Side-chain replacements in a nanobody against a multi-ubiquitin domain-containing protein

The target is a multi-ubiquitin domain-containing protein from unclassified Actinomycetota.

Target sequence: MNARDERHEFEISIDGEEYTLTQKEMPATEILSLAGKSYDAFYLVEMRADHTRAEYKDGSAVVKLHNGLKFITVHVGPTPVS

Starting nanobody, numbered sequentially along its chain: EVQLVESGGGLVQPGGSLRLSCAASGRNFAGRPYGWFRQAPGQEREFVALIYPGGSSTDYSDSAKGRFTISRDNAKNTVYLQMNSLKPEDTGVYFCAARGLSSREFAYWGQGTQVTVSS

In silico complex, binder last:
């Protein structure tokens, strides 16, 4: 394997569950869909080690991925009332 | 613990199509890579296809490229193999497999489903 790039697997977490990926970039909507959710009712948030947050409210935003990223999903729909 | 159950195998004529399903149970279906492998009588088990989370990262054996499509449905915890333009040499038992925790090895295997391509 001289000049060829090696396939590189890495892991991210979404809502505490690990995902093994090789794609270095994904739209935020695609990342959310890994957790079975859609931008109709949720948006993606990156939790950083310094406890700050990056909010991806635009689902078409392309997110650069690398090993160890931590995401949560945040619900934005109205609270159900009976 | 992950359990895998394949279905959709059967007898088909050359040129025909089959869709295999792999129902997965256990933790973290959506986060695992899955693969399909096959084994003909008297042969070693061989790689057919691999899919990562997200669905667009896939790999295929040379014999599968252009004829087979691996896909996954995270809502149903199911992995599929669509097999088109089947040939007698595709005959064998098809196995679904899942990666283990912190491993590049396939740790979990189904019991297989028989595919027979015969005129």

All structures and outcomes here are computed predictions, not laboratory measurements.

1. The first variant makes the binder replacements Arg27Pro, Pro33Glu and Ser57Ile. In CDR1, Arg27 grazes target Glu17 and Pro33 rests on target Thr20; in CDR2, Ser57 hydrogen-bonds to target Thr22. Compared with the starting design, which remains the baseline, the variant shows a predicted loss of affinity. No reliable pose emerges, so the cause is uncertain, although an isoleucine side chain cannot hydrogen-bond as serine does.

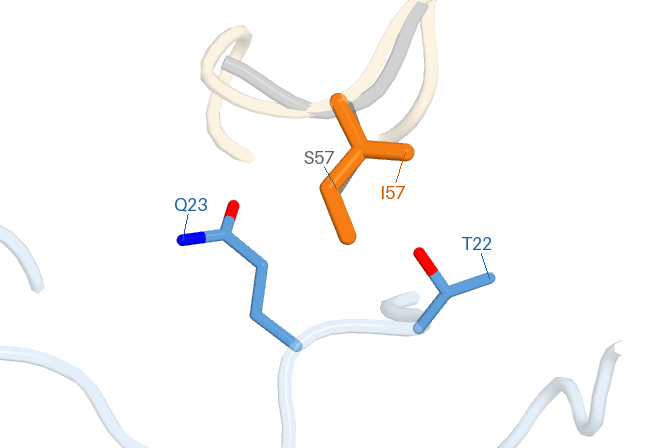
Ser57Ile laid onto the earlier pose, with the old side chain gray, the new one orange, and target Thr22 and Gln23 blue. The close-ups each come from a single predicted structure, whose polar contacts are dashed; the description keeps to bonds found in a majority of the models.

2. Leu50Gln, Ser57Asp and Leu101Gln alter two leucines without steady target contacts and the serine bonded to target Thr22. So edited, the binder is predicted to bind more strongly, and it becomes the baseline. The pose shifts, Asp57 keeps the bond to Thr22, and Gln101 in CDR3 adds one to target Glu18. Polar side chains plausibly suit this charged surface, but no single replacement can be credited.

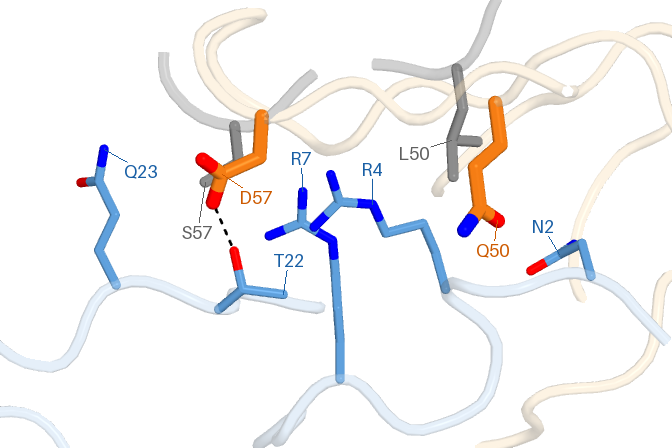
Ser57Asp and Leu50Gln with target Asn2, Arg4, Arg7, Thr22 and Gln23.

3. Tyr52Pro, Asp57Glu and Ser102Asp change three hydrogen-bonding residues. Tyr52 bonds to target Glu9 and lies against Arg7, Glu9, Thr20 and Thr22; binder Asp57 and Ser102 bond to target Thr22 and Glu18, respectively. With these replacements, predicted affinity falls sharply. The binder cannot be placed reliably. Proline lacks tyrosine's aromatic ring and hydroxyl, and Asp102 may repel Glu18.

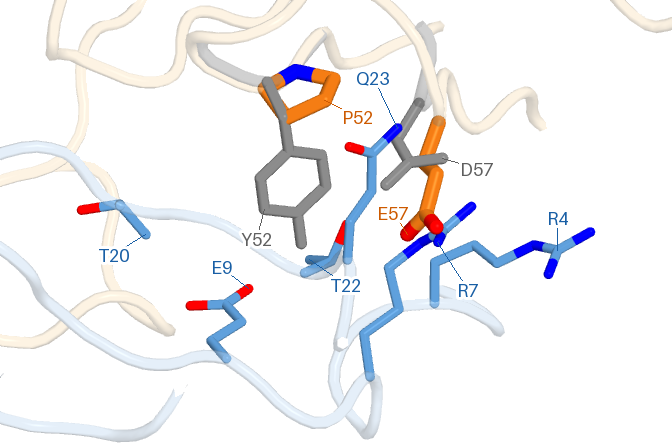
Tyr52Pro and Asp57Glu laid onto the earlier pose, with target Arg7, Glu9, Thr20 and Thr22.

4. Thr58Phe, Asp59Asn and Arg104Tyr all concern target Arg7, which hydrogen-bonds to the Thr58 backbone, forms a salt bridge with Asp59, and offers its own backbone to Arg104. Arg104 also pairs with target Glu9. This variant is expected to bind less avidly than the baseline. Phe58 has no steady contact, Asn59 and Tyr104 only brush the target, and binder Tyr52 loses some packing. Removing two salt bridges probably outweighs a new bond from Ser102 to target Glu11.

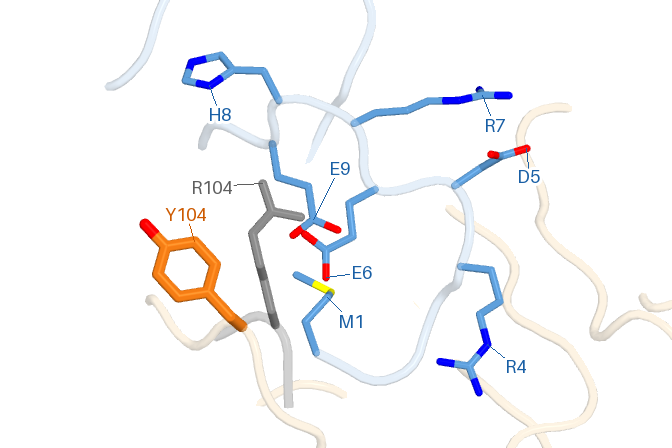
Arg104Tyr with target Asp5, Glu6, Arg7 and Glu9.

5. Asn28His and Thr58Ser replace an asparagine bonded to the backbone of target Glu18 and a threonine whose backbone bonds to target Arg7. Relative to the baseline, the binder shows essentially no change in predicted affinity, and neither replacement is kept. Both bonds survive, which may explain the tolerance. His28 also lies against target Glu17, Glu18 and Tyr19, without evident benefit.

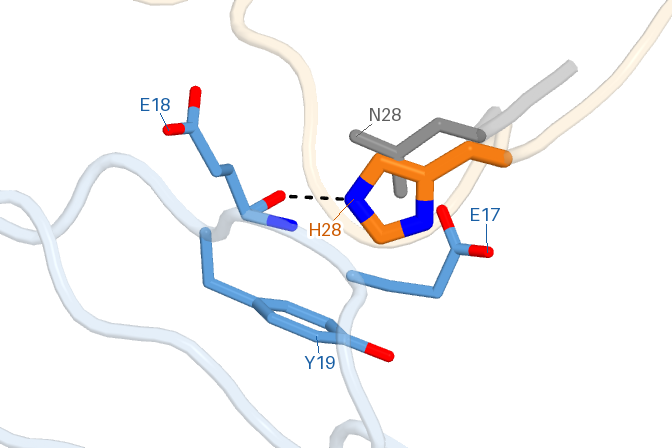
Asn28His with target Glu17, Glu18 and Tyr19.

6. Gly31Met and Pro53Arg converge on target Thr20, which shares a backbone-to-backbone hydrogen bond with Gly31 and supports the ring of Pro53. Edited this way, the binder is predicted to bind far less strongly. No dependable pose results. Two long side chains may simply be too bulky where the chains approach so closely.

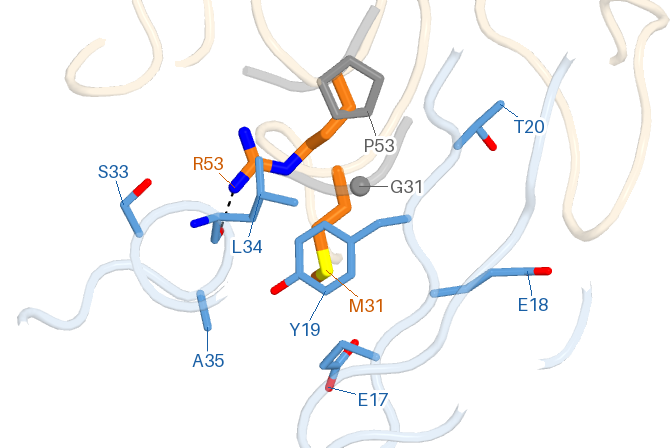
Pro53Arg and Gly31Met with target Glu18, Tyr19, Thr20 and Leu34.

7. Gly100Gln and Ser102Gly move a glycine along CDR3. Gly100 has no steady partner, while Ser102 hydrogen-bonds to target Glu18. With this pair, affinity is expected to increase, and the variant becomes the baseline. Gln100 makes no lasting contact, but the Gly102 backbone bonds to target Glu11, and Gln101 gains a bond to the Glu18 backbone. Binder Phe37 meets target Met1, while binder Asp59 comes near the like-charged target Asp5. Relocating the flexible glycine may let the loop fit the target strands better.

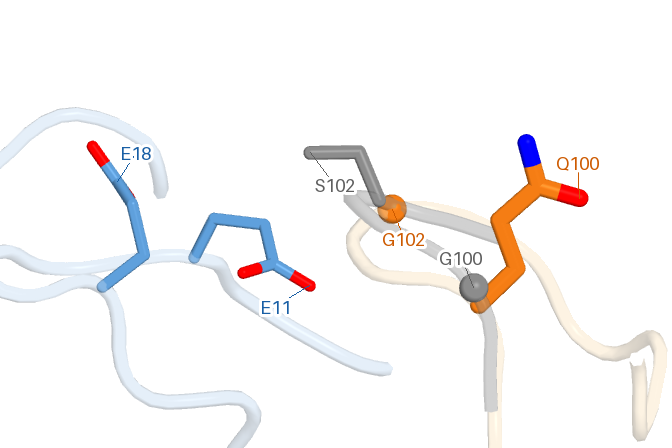
Ser102Gly and Gly100Gln with target Glu11 and Glu18.

8. Arg99Lys and Phe106Met alter an arginine salt-bridged to target Glu9 and a phenylalanine lying on target Met1, Asn2 and Ala3, with a backbone bond to Met1. The variant is predicted to bind about as well as the baseline and is not adopted. Lys99 keeps the bridge, Met106 leaves the target, and binder Arg104 loses its hold on Glu9. One salt bridge there may suffice, and these contacts with the target's amino terminus seem dispensable.

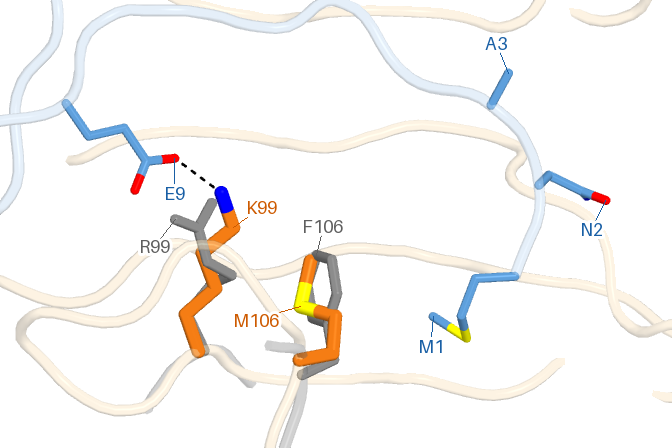
Arg99Lys and Phe106Met with target Met1, Asn2, Ala3 and Glu9.

9. Pro53Met and Asp59Glu lengthen two CDR2 side chains. Pro53 rests on target Thr20 and Leu21, and Asp59 pairs with target Arg7 while touching Asp5. Against the baseline, this binder shows a large predicted loss of affinity. Its placement is too uncertain to yield contacts. As in variant 6, losing the compact, rigid proline may disturb the loop, though glutamate could also misalign the salt bridge.

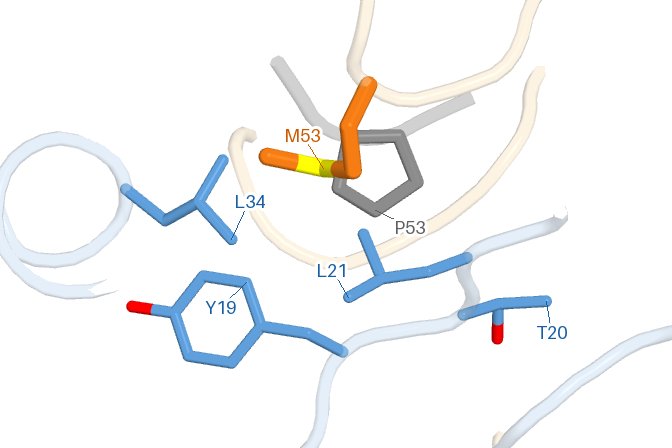
Pro53Met with target Tyr19, Thr20, Leu21 and Leu34.

10. Pro33Thr, Tyr52Asn and Gln101Met change three residues that touch target Thr20. Tyr52 also engages target Glu9 and Thr22, and Gln101 bonds to the backbone of target Glu18. Thus altered, the binder is predicted to bind much less strongly. No credible complex forms. Asparagine probably cannot span the surface that tyrosine covers, and methionine lacks glutamine's hydrogen-bonding amide.

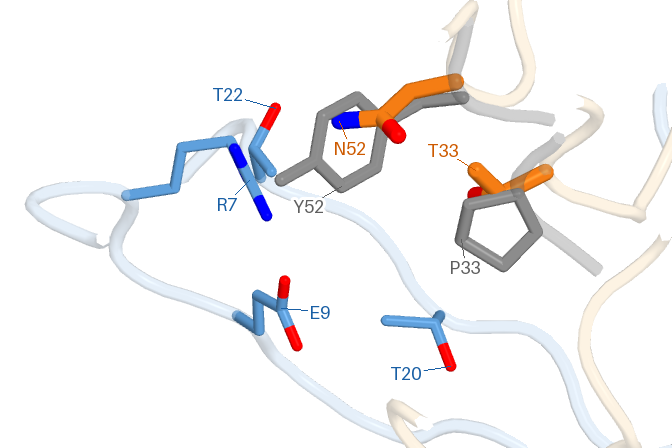
Tyr52Asn and Pro33Thr with target Arg7, Glu9, Thr20 and Thr22.

11. Pro33Leu, Tyr52Arg and Arg104Ser replace two rings on target Thr20 and an arginine that bonds to the target backbone at Ala3, Asp5 and Arg7 and pairs with Glu9. In this event, affinity is expected to decrease steeply. The pose is again unresolved. Serine is presumably too short to take over from arginine, and the packing around Thr20 may suffer as well.

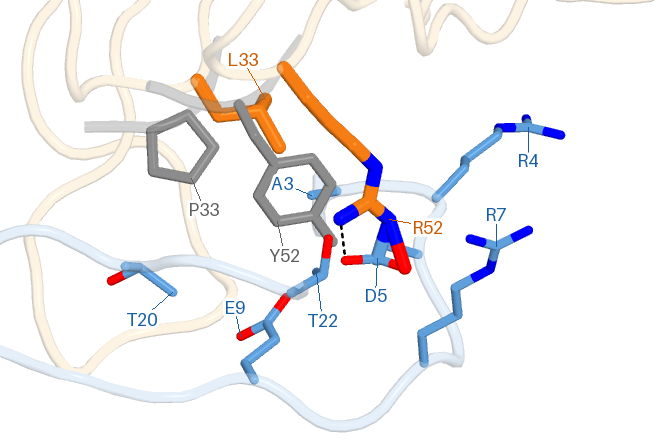
Tyr52Arg and Pro33Leu with target Arg7, Glu9, Thr20 and Thr22.

12. Tyr52Arg now accompanies Thr58Ser and Glu105Asp. Tyr52 covers target Glu9, Thr20 and Thr22, whereas Thr58 only skims target Arg7, and Glu105 target Met1 and Asn2. The variant is predicted to bind less avidly than the baseline. Arg52 forms salt bridges with target Asp5 and Glu9, but approaches the positive Arg7 and leaves Thr20, which also loses its bond from binder Gln101. The other two positions remain marginal, suggesting that new charge pairs do not make up for tyrosine's fit.

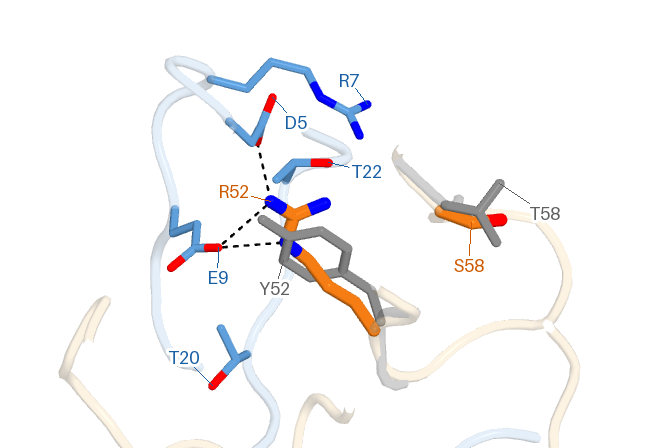
Tyr52Arg and Thr58Ser with target Asp5, Arg7, Glu9, Thr20 and Thr22.

13. Gly54Val, Gly55Ala and Arg104Lys come together. Gly54 grazes target Leu34, Gly55 has no steady contact, and Arg104 touches several target residues from Ala3 to Glu9. Compared with the baseline, this binder shows a large predicted gain in affinity, and all three replacements are carried forward. Val54 nestles against target Gln23 and Met26, Ala55 stays free, and Lys104 keeps the Arg7 backbone bond and Glu9 packing without the salt bridge. Binder Asp57 gains a bond to Gln23, and Asp59 no longer sits near target Asp5. Added nonpolar packing, a stiffer CDR2 and reduced repulsion may all contribute.

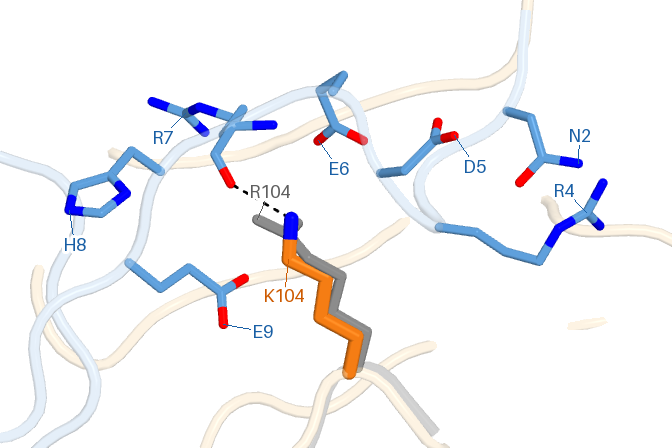
Arg104Lys with target Asp5, Glu6, Arg7 and Glu9.

14. Asn28Asp, Tyr52Ala and Val54Leu affect, respectively, the bond to the target's Glu18 backbone, the cover over its Glu9, Thr20 and Thr22, and the packing against its Gln23 and Met26. So modified, the binder is predicted to bind far less strongly. No trustworthy pose remains. Loss of the aromatic ring is a likely cause, though Asp28 also brings negative charge toward an acidic strand.

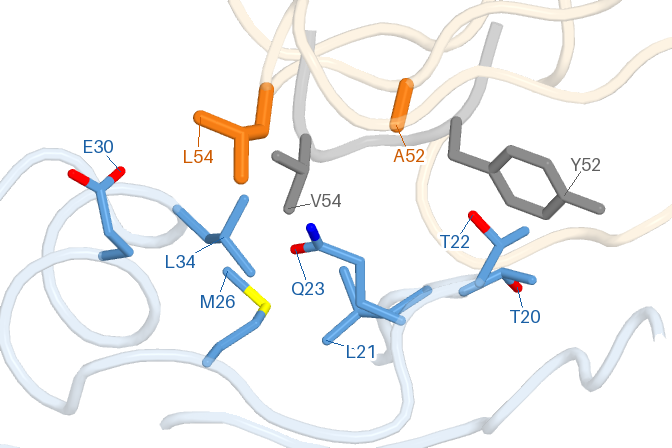
Val54Leu and Tyr52Ala with target Thr20, Thr22, Gln23 and Met26.

15. Gly31Glu, Pro33Ala and Asp57Arg alter both CDR1 contacts with target Thr20 and an aspartate that now pairs with target Arg7 and bonds to Thr22 and Gln23. With these replacements, predicted affinity drops greatly. The binder finds no settled position. Arg57 would face a like charge, and Glu31 may crowd the backbone pairing or repel nearby target glutamates.

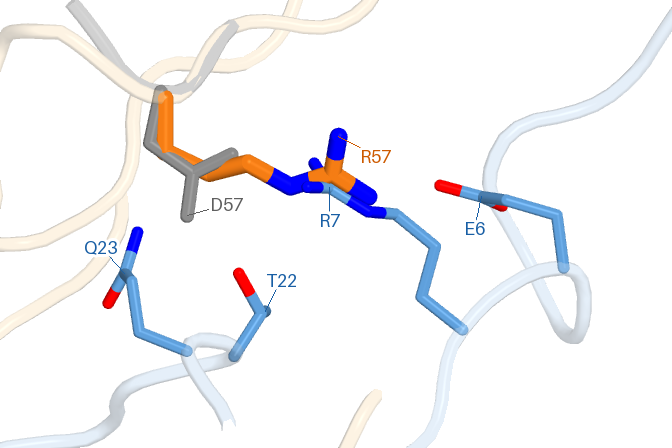
Asp57Arg laid onto the earlier pose, with target Glu6, Arg7, Thr22 and Gln23.

16. Gly31Tyr, Tyr52Glu and Gln101Lys replace residues that hold target Thr20 by a backbone bond, packing and a hydrogen bond, respectively. Tyr52 also bonds to target Glu9. The variant is expected to bind much less avidly than the baseline. With no clear pose, explanations are tentative: Tyr31 adds bulk at a close approach, and Glu52 would set one acid against another.

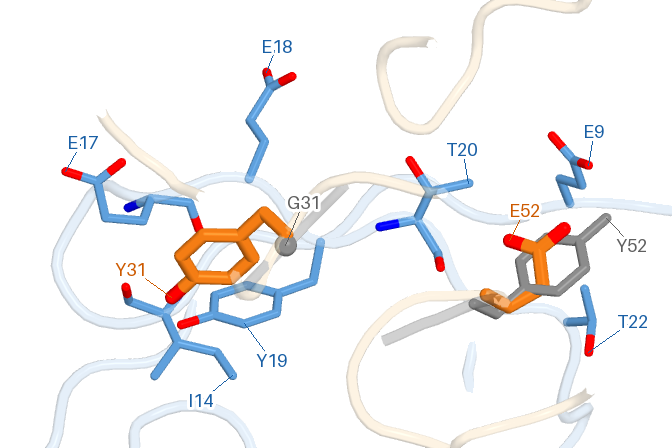
Gly31Tyr and Tyr52Glu laid onto the earlier pose, with target Glu9, Glu18, Tyr19 and Thr20.

17. Asp57Arg and Lys104Thr change two partners of target Arg7: Asp57 pairs with its side chain, and Lys104 bonds to its backbone. Relative to the baseline, the binder shows a large loss of predicted affinity. Arg57 merely leans on target Gln23, without the former salt bridge or hydrogen bonds. Thr104 scarcely reaches target Glu9, and binder Pro53 parts from target Leu21. Charge reversal and shortening together probably loosen the grip on Arg7.

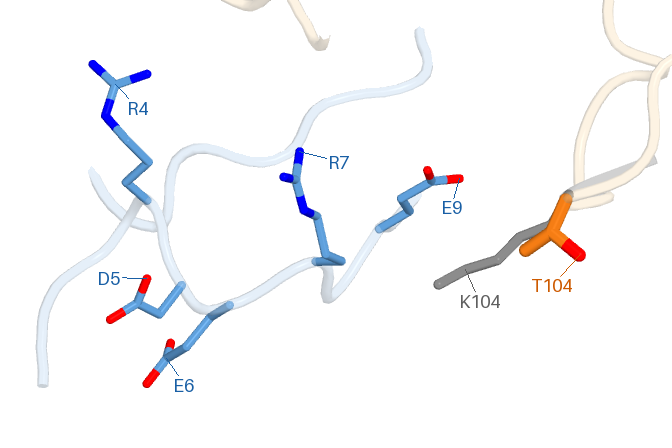
Lys104Thr with target Asp5, Glu6, Arg7 and Glu9.

18. Gly31Asn, Gln50Leu and Asp59Tyr replace the backbone partner of target Thr20, a glutamine that brushes target Ala3, and an aspartate paired with target Arg7. Edited this way, the binder is predicted to bind far less strongly. Asn31 keeps the Thr20 bond and takes over the bond to target Glu18 from binder Asn28. Leu50 has no steady contact, Tyr59 hardly meets Arg7, and binder Gly102 and Lys104 lose their hydrogen bonds. As in variant 4, the missing salt bridge may matter, but its share cannot be separated.

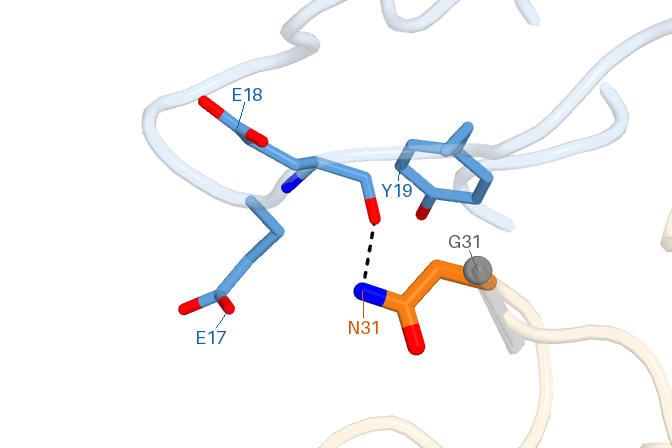
Gly31Asn with target Glu17, Glu18 and Tyr19.

The best design is variant 13, predicted to bind far more strongly than the start, with a confidently modelled interface. It carries Leu50Gln, Gly54Val, Gly55Ala, Ser57Asp, Gly100Gln, Leu101Gln, Ser102Gly and Arg104Lys.

Final sequence: EVQLVESGGGLVQPGGSLRLSCAASGRNFAGRPYGWFRQAPGQEREFVAQIYPVASDTDYSDSAKGRFTISRDNAKNTVYLQMNSLKPEDTGVYFCAARQQGSKEFAYWGQGTQVTVSS

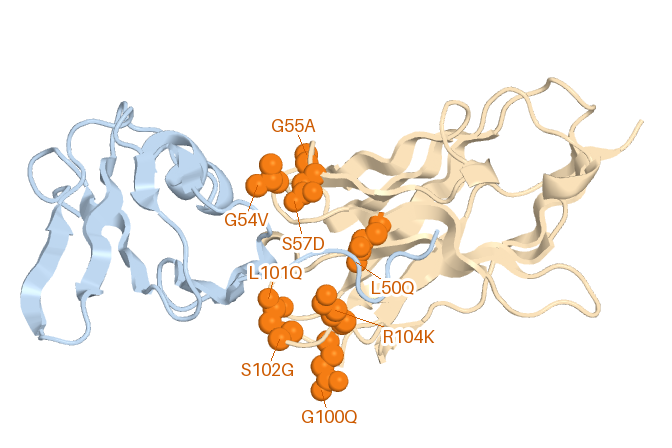
The final complex, with the target pale blue, the binder pale orange, and side chains that differ from the start as orange spheres.

The predictions favor a binder that fits closely along the target strand around Thr20. That fit comes from binder Gly31, compact prolines at 33 and 53, and Tyr52, which combines broad packing with a hydrogen bond to target Glu9. Beside them, a small nonpolar valine at binder position 54 reaches target Gln23 and Met26.

Around this core, the predictions favor complementary polar groups: aspartates at binder positions 57 and 59 for target Arg7, a positive residue at 99 for target Glu9, and a long basic side chain at 104 to reach the target backbone. Binder Gln101 and Gly102 add hydrogen bonds, as does asparagine or histidine at 28.

They disfavor replacing Tyr52, enlarging positions 31 or 53, removing the negative charges at 57 and 59, or putting a short side chain at 104. Because every variant combines replacements, these preferences are inferences, firmest where several variants agree.